User: An exposed leucine, lying beside a row of alanines on a helix, marks this site on the YqaJ viral recombinase domain-containing protein from Neisseriaceae. The binder is a 72-residue minibinder.

Target: MKWYDIEQNSPEWEELRAGRLTASNFALIMANQPKAFSDAAKRLAVQIAFERINGHSMRAHYGDGYSNADMERGHIEEPAARALYEAETFCTVQNGGFFCDDYIGCSPDGLIGEDGGIEIKSVLPQTHAATKRRGSFDPAYRWQILGNLAHTGREWWDFVSYCSFAPDPYRLLVYRVCREQYSTQIQQLLAREQRFIELIQKQMKEFS

Starting binder: GLEEKYEKASKELKEVRKKLRKVRKKRVSEATPEELELAKEYREKYKELKEKIASYARKLYAGSSHRWRARQ

Co-folded model of the target and the binder:
Amino acid sequence: MKWYDIEQNSPEWEELRAGRLTASNFALIMANQPKAFSDAAKRLAVQIAFERINGHSMRAHYGDGYSNADMERGHIEEPAARALYEAETFCTVQNGGFFCDDYIGCSPDGLIGEDGGIEIKSVLPQTHAATKRRGSFDPAYRWQILGNLAHTGREWWDFVSYCSFAPDPYRLLVYRVCREQYSTQIQQLLAREQRFIELIQKQMKEFS
Amino acid sequence: GLEEKYEKASKELKEVRKKLRKVRKKRVSEATPEELELAKEYREKYKELKEKIASYARKLYAGSSHRWRARQ
């Protein structure tokens, strides 16, 4: 994969993502694995196929009109969450940029040294408490994290739950995901990605 | 104080994000030169505010504010 040191959420980043299956959608394509793709995954394949044909982002074409409180909180709180993580772990979090090949991409929240990465989620108290009770990364992000590991070639990923309203010392929860412990699931993801690329290509042929 | 600066920067970041989302709803090919320049200004301001917020958060943590400490 090629890495671009690019500002995430910029127009340039949006156009790099266009026509690619990105890691935030890996859970979607894994639905029903190894069976047929879900209807939502099939709709995504059409979107990606049209973006590849047009050479342009669908989101850029129609505009990003949707925003909710959870998404906005995440963007607002990210700098503080990152700073607290760095203070707690003595790491420096580097720009995640964008990793991609022809069909696949991922946008890590951050990179750590040569071997690690980070996924930061700014959450409300009930989500944060559920994560602490579970004692592990939030499974909703499993395929995104495993995809980031697979496609960056990195050895570990920190899942970070940040809750600005949580009492001390529980504001930040950190759970490390080690690639070597998930080799089988990573292979399942990579095989599923290849099937999804074939679906994209089929859609492109239909509209060629 | 430092907490007030942090809160002010966070509020300002929220406003800049609203303006950036509004500008990003337009196709680049359909944007006027004025809209493109304004988007550039907001992107630069957004970067500056993120750096300020991170700096303030680090200082608040170093100052032993229990509100900011993740663990003891």

How are its mutants judged?

Expert: Every structure and outcome here is a computed prediction, not a laboratory measurement. Each mutant is made from the best binder so far, the template, and compared with it.

User: Take Arg17 to Glu, Arg21 to Tyr and Arg67 to Lys. In the binder's first helix, Arg17 and Arg21 form salt bridges with target Glu72, and Arg17 also contacts target His75. Loop residue Arg67 grazes target Asp168. Would this mutant be predicted to bind less well?

Expert: Yes, it is predicted to bind less well, so the starting template stays. No reliable pose emerges. Losing two positive charges and adding a negative one near target Glu72 may be responsible, but the mutations cannot be separated.

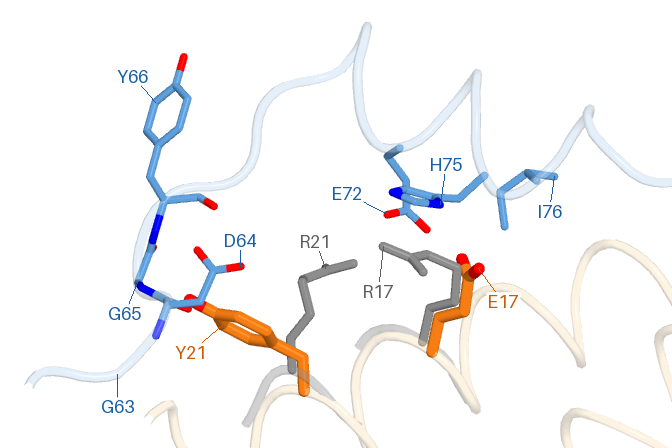
Arg17 to Glu and Arg21 to Tyr, overlaid on the earlier pose near target Glu72 and His75, with old side chains gray, new ones orange and target residues blue. These views use one predicted model apiece and draw its polar contacts as dashes; a bond that most other predictions lack is treated as absent in the text.

User: Characterise Arg58 to Leu, in the binder's second helix, where the arginine pairs with target Glu86.

Expert: Predicted binding improves, and this becomes the template. The leucine rests on target Ala83, and the binder shifts, bringing its Arg24 against target Pro11. A nonpolar side chain probably suits this alanine surface better than a charged one.

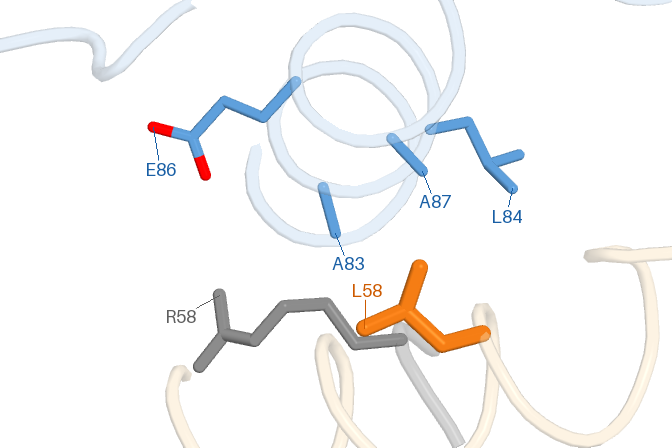
Arg58 to Leu beside target Ala83, Leu84 and Glu86.

User: Is Arg17 to Asn alone harmful or helpful? It replaces the arginine lying against target Glu72 and His75.

Expert: Very harmful, the prediction suggests, and the binder can no longer be placed with confidence. Asparagine is short, polar and a poor helix former, so it may weaken both the contact and the helix.

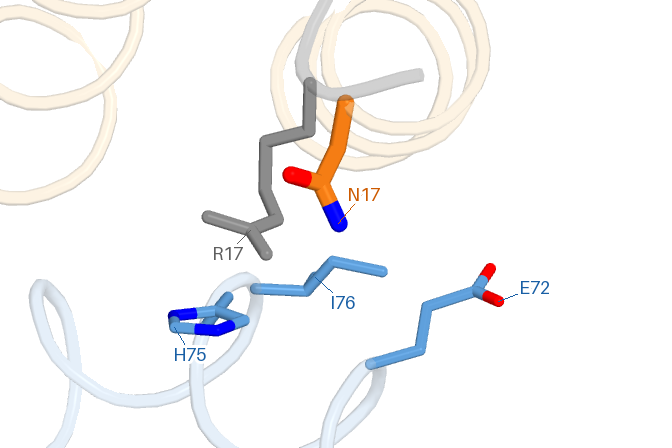
Arg17 to Asn near target Glu72, His75 and Ile76.

User: Consider Tyr6 to Trp, Ala57 to Phe and Arg67 to Ile. Binder Tyr6 and Ala57, one on each helix, meet target Ala80, while Arg67 now brushes target Glu88. For deciding what to keep, is this expected to bind worse?

Expert: Yes, it is expected to bind far worse, with no dependable pose. Two larger side chains may crowd target Ala80, though no single mutation can be blamed.

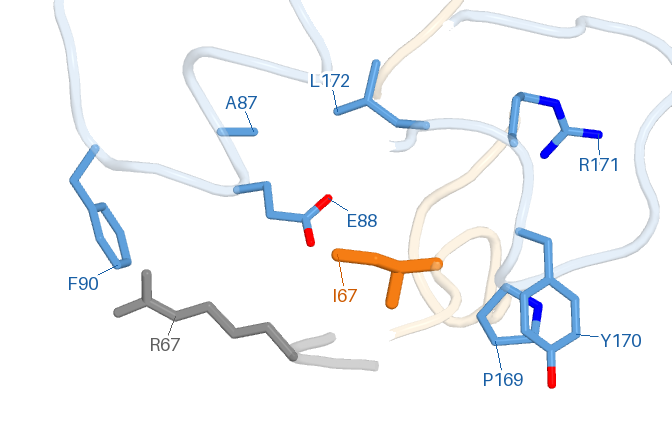
Arg67 to Ile, overlaid on the earlier pose near target Glu88 and Pro169.

User: Binder Leu58 sits on target Ala83. Would the Leu58 to Phe mutant be expected to bind less well?

Expert: Yes, its predicted binding is weaker, so leucine stays. The ring lies against target Ala87 instead, suggesting it fits the space over Ala83 poorly.

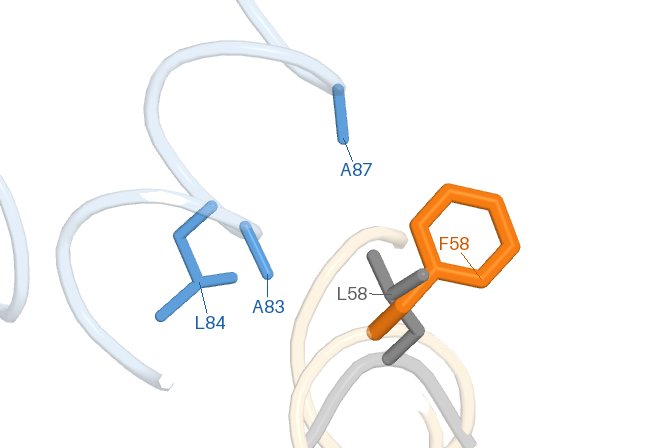
Leu58 to Phe beside target Ala83, Leu84 and Ala87.

User: Characterise Tyr46 to Lys, in the binder's second helix. The tyrosine only skims target Glu7.

Expert: Computed binding improves, and Lys46 joins the template. It forms a salt bridge with that loop glutamate, the likely source of the gain. The binder also resettles, adding contacts with target Ala60, Glu88 and Arg171.

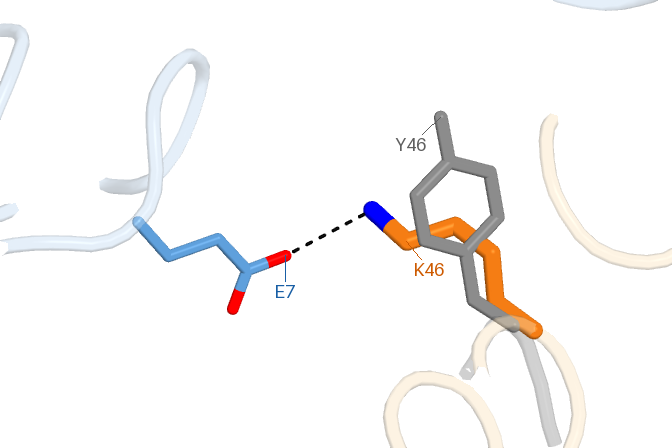
Tyr46 to Lys beside target Glu7.

User: Are Arg17 to Ile, Val28 to Glu and Tyr61 to Phe together harmful or helpful? Binder Arg17 meets target Glu72 and His75, and loop residue Val28 grazes target Pro11, Glu12 and Glu15. Tyr61, in the binder's second helix, lies on target Leu84 and Arg171.

Expert: Helpful, by prediction, and all three enter the template. Phe61 keeps the tyrosine's partners, Ile17 lightly touches target His75 and Ile76, and Glu28 makes a backbone hydrogen bond to target Glu12 despite their like charges. The pose moves: binder positions 17 and 21 lose their salt bridges, while Arg24 pairs with target Glu12 and Arg27 settles on target Pro11 and Glu15. The credit cannot be divided, but the arginine at 17 appears replaceable in this setting.

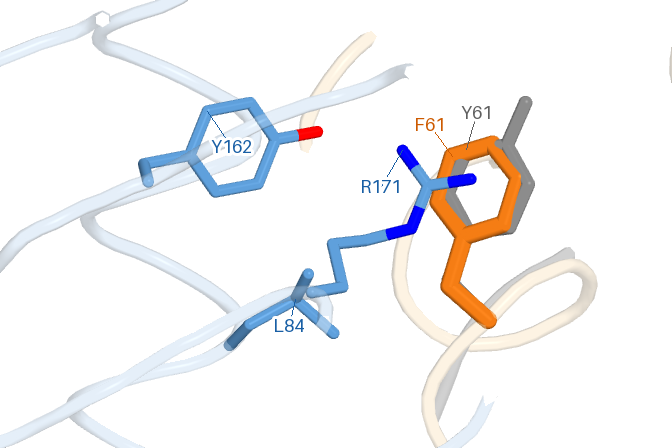
Tyr61 to Phe among target Leu84, Tyr162 and Arg171.

User: Binder Glu28 now sits close to target Glu12, another acid. Is the Glu28 to Lys mutant expected to bind worse than the template?

Expert: No, it is predicted to bind about the same, and Glu28 stays. Lysine keeps the backbone hydrogen bond and leans on target Glu12, while binder Arg24 switches to target Glu7. A backbone contact may explain why charge matters so little here.

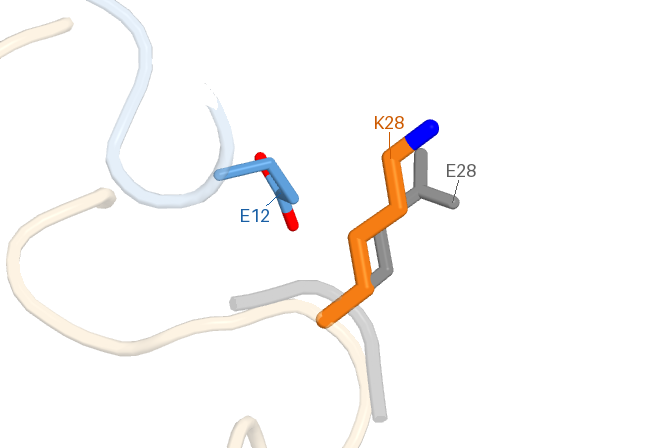
Glu28 to Lys beside target Glu12.

User: In the same loop, binder Arg27 lies across target Pro11, Glu12 and Glu15. Is the Arg27 to Tyr mutant predicted to bind less well?

Expert: Yes, modelled binding is weaker. The tyrosine hydrogen-bonds to target His56 instead, and binder Arg24 and Glu28 lose their bonds to target Glu12. Arginine probably helps hold the loop against this acidic patch.

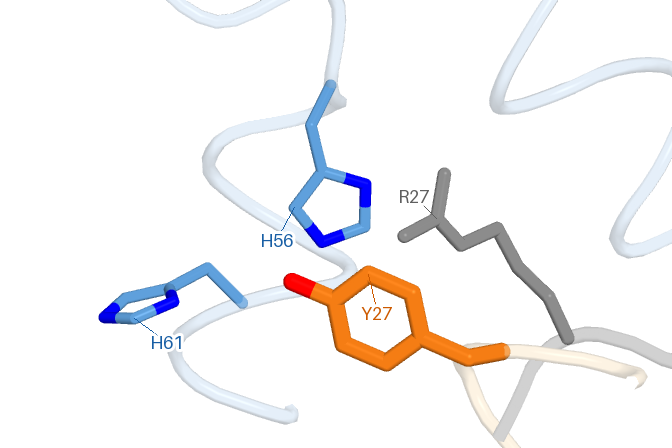
Arg27 to Tyr near target His56 and His61, with the old binder overlaid on the new pose.

User: Characterise Lys26 to Arg, Lys50 to Arg and Leu58 to Gly. In the binder's loop, Lys26 brushes target Pro11. On its second helix, Lys50 covers target Pro79, and Leu58 covers target Ala83 and Leu84.

Expert: Predicted binding is greatly impaired. Arg26 has no lasting contact, Arg50 keeps target Pro79 and adds a salt bridge to Glu78, and Gly58 scarcely reaches target Ala83 and Ala87. The pose shifts, costing binder Arg24 and Arg27 contacts. Glycine is a plausible culprit, since it removes packing and loosens helices, but it is not tested alone.

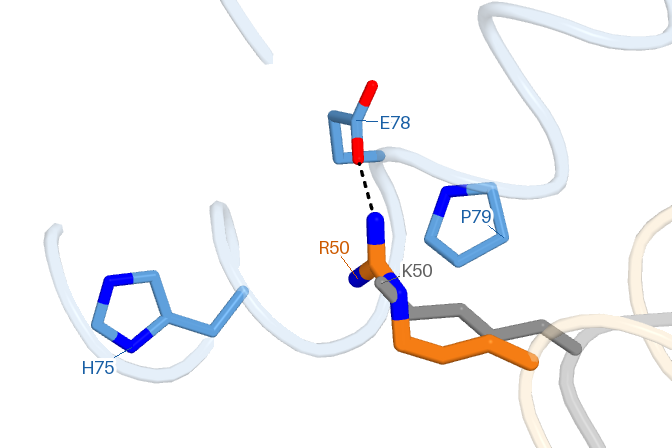
Lys50 to Arg near target His75, Glu78 and Pro79.

User: Trp68, in the binder's tail, rests on target Glu88 and Thr89. Is Trp68 to Phe harmful or helpful?

Expert: Neither, according to the prediction, so Trp68 remains. The smaller ring finds no consistent partner, which suggests that the tryptophan's contacts add little.

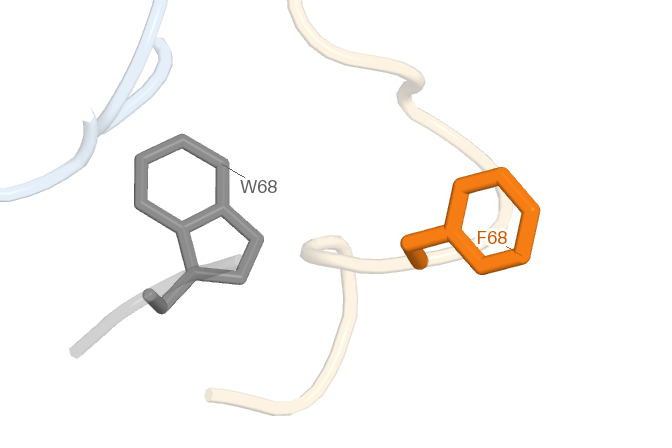
Trp68 to Phe, with the old binder overlaid on the new pose and no target residue close enough to draw.

User: Binder Ala70 has no stable contact with the target. For choosing what to keep, is the Ala70 to Met mutant expected to bind worse?

Expert: No, it is expected to do about the same, leaving the template as it is. Methionine finds no regular partner either. Binder His66 and Arg67 gain bonds to target Pro169 and Glu88, respectively, without evident benefit.

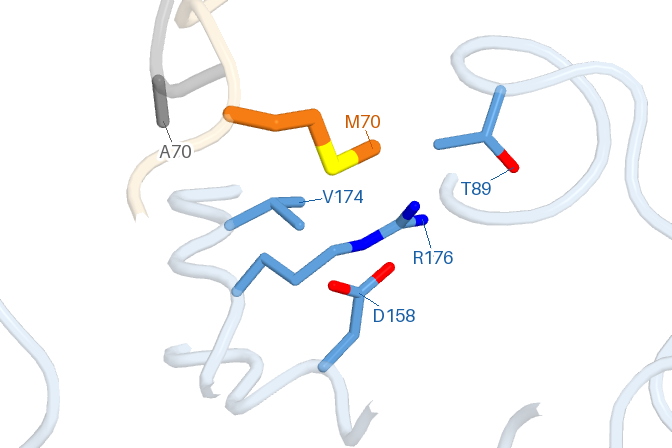
Ala70 to Met near target Thr89 and Arg176, with the old binder overlaid on the new pose.

User: Would a mutant with Arg21 to Val, Lys25 to Glu and Arg43 to Ser be predicted to bind less well? Binder Arg21 now lacks a steady partner, loop residue Lys25 grazes target Pro11, and second-helix Arg43 pairs with target Glu7.

Expert: Yes, this mutant is computed to bind less well. Val21 reaches target Tyr66, but Glu25 holds nothing and Ser43 hardly meets target Glu7. Binder Arg24 loses its salt bridge, and Arg27 moves to target His56. Reduced positive charge facing an acidic region may explain the combined effect.

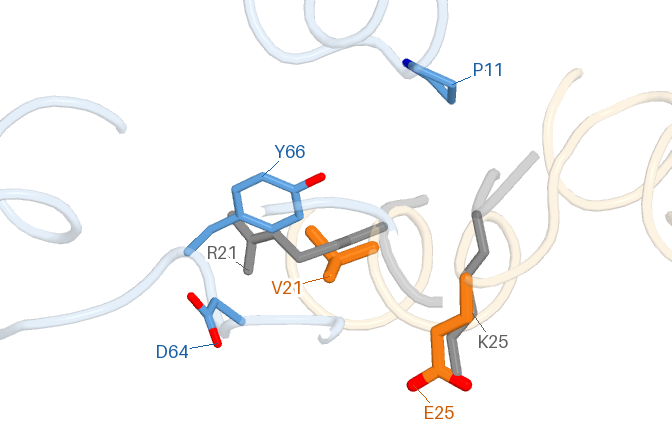
Arg21 to Val and Lys25 to Glu near target Pro11, Asp64 and Tyr66.

User: Characterise Arg24 to Leu. This arginine in the binder's loop touches target Pro11 and forms a salt bridge with target Glu12.

Expert: Predicted binding is essentially unchanged, and Arg24 stays. Leucine still lies against the proline, so the salt bridge seems dispensable, perhaps because nonpolar contact suffices.

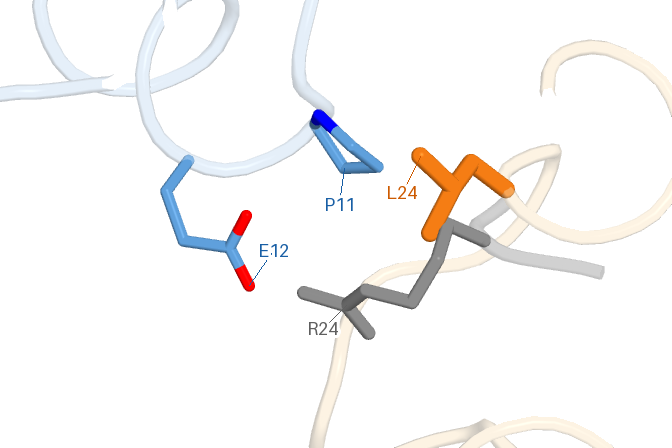
Arg24 to Leu beside target Pro11 and Glu12.

User: Is Arg69 to Ser harmful or helpful? This arginine in the binder's tail leans on target Pro169.

Expert: Neither, in the model, and the template stands. Serine just skims target Tyr175, so the original contact probably contributes little.

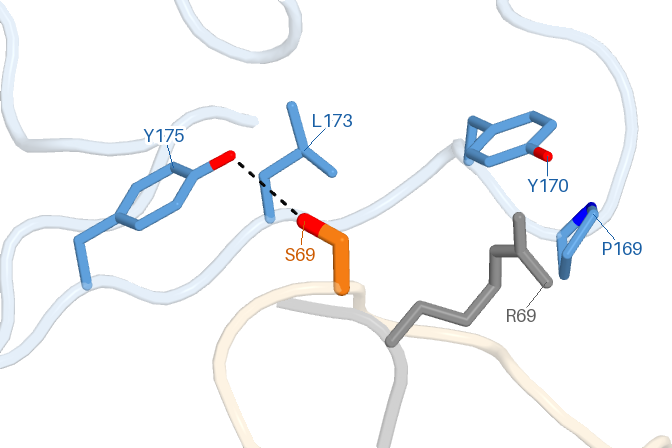
Arg69 to Ser near target Pro169 and Tyr175.

User: Consider Ser10 to Phe, Phe61 to Asp and Ser64 to Tyr. On the binder's first helix, Ser10 brushes target Ile76. On its second, Phe61 covers target Leu84 and Arg171, and Ser64 hydrogen-bonds to target Asp168. Is this expected to bind worse than the template?

Expert: Yes, far worse by prediction, with no trustworthy pose. Putting a charge against target Leu84 in place of a ring is probably costly, although either new aromatic side chain could also clash.

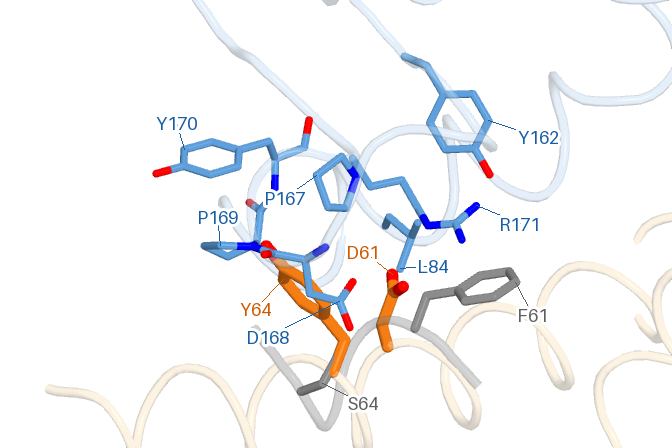
Ser64 to Tyr and Phe61 to Asp, overlaid on the earlier pose near target Leu84, Asp168 and Arg171.

User: Which design ranks best overall?

Expert: The template carrying Arg17 to Ile, Val28 to Glu, Tyr46 to Lys, Arg58 to Leu and Tyr61 to Phe. It is predicted to bind far better than the start, with a confidently modelled interface.

Its sequence: GLEEKYEKASKELKEVIKKLRKVRKKRESEATPEELELAKEYREKKKELKEKIASYALKLFAGSSHRWRARQ

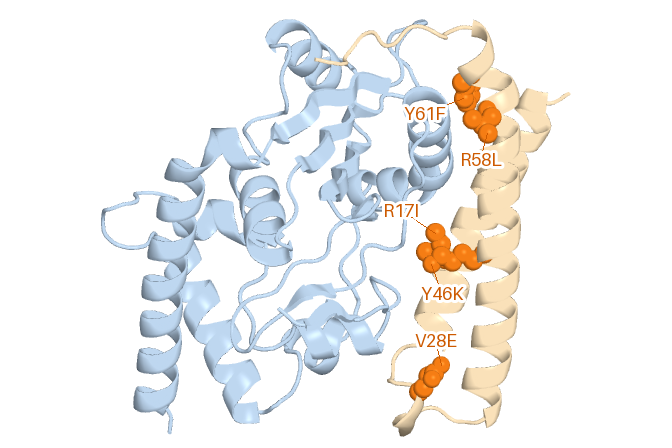
The final complex, with the target pale blue, the binder pale orange and side chains that differ from the start as orange spheres.

User: What does this target want from a binder?

Expert: The predictions favor a snug nonpolar fit along the target helix from Ile76 to Leu84. Binder Leu13 and Lys14 cover target Ile76, binder Lys50 and Ile53 cover target Pro79, and binder Tyr6 and Ala57 meet target Ala80. At binder position 58, leucine does better than arginine or phenylalanine, and position 61 holds an aromatic ring against target Leu84.

They also favor positive side chains facing the target's acidic N-terminal region: binder Lys46, and perhaps Arg43, at target Glu7, and binder Arg27 beside target Glu12 and Glu15. Binder positions 24, 28 and 68 to 70 tolerate the substitutions tried.

The predictions argue against asparagine at binder position 17 and tyrosine at 27. Less certainly, because these mutations come in groups, they also disfavor extra bulk at 6 and 57, glycine at 58 and aspartate at 61.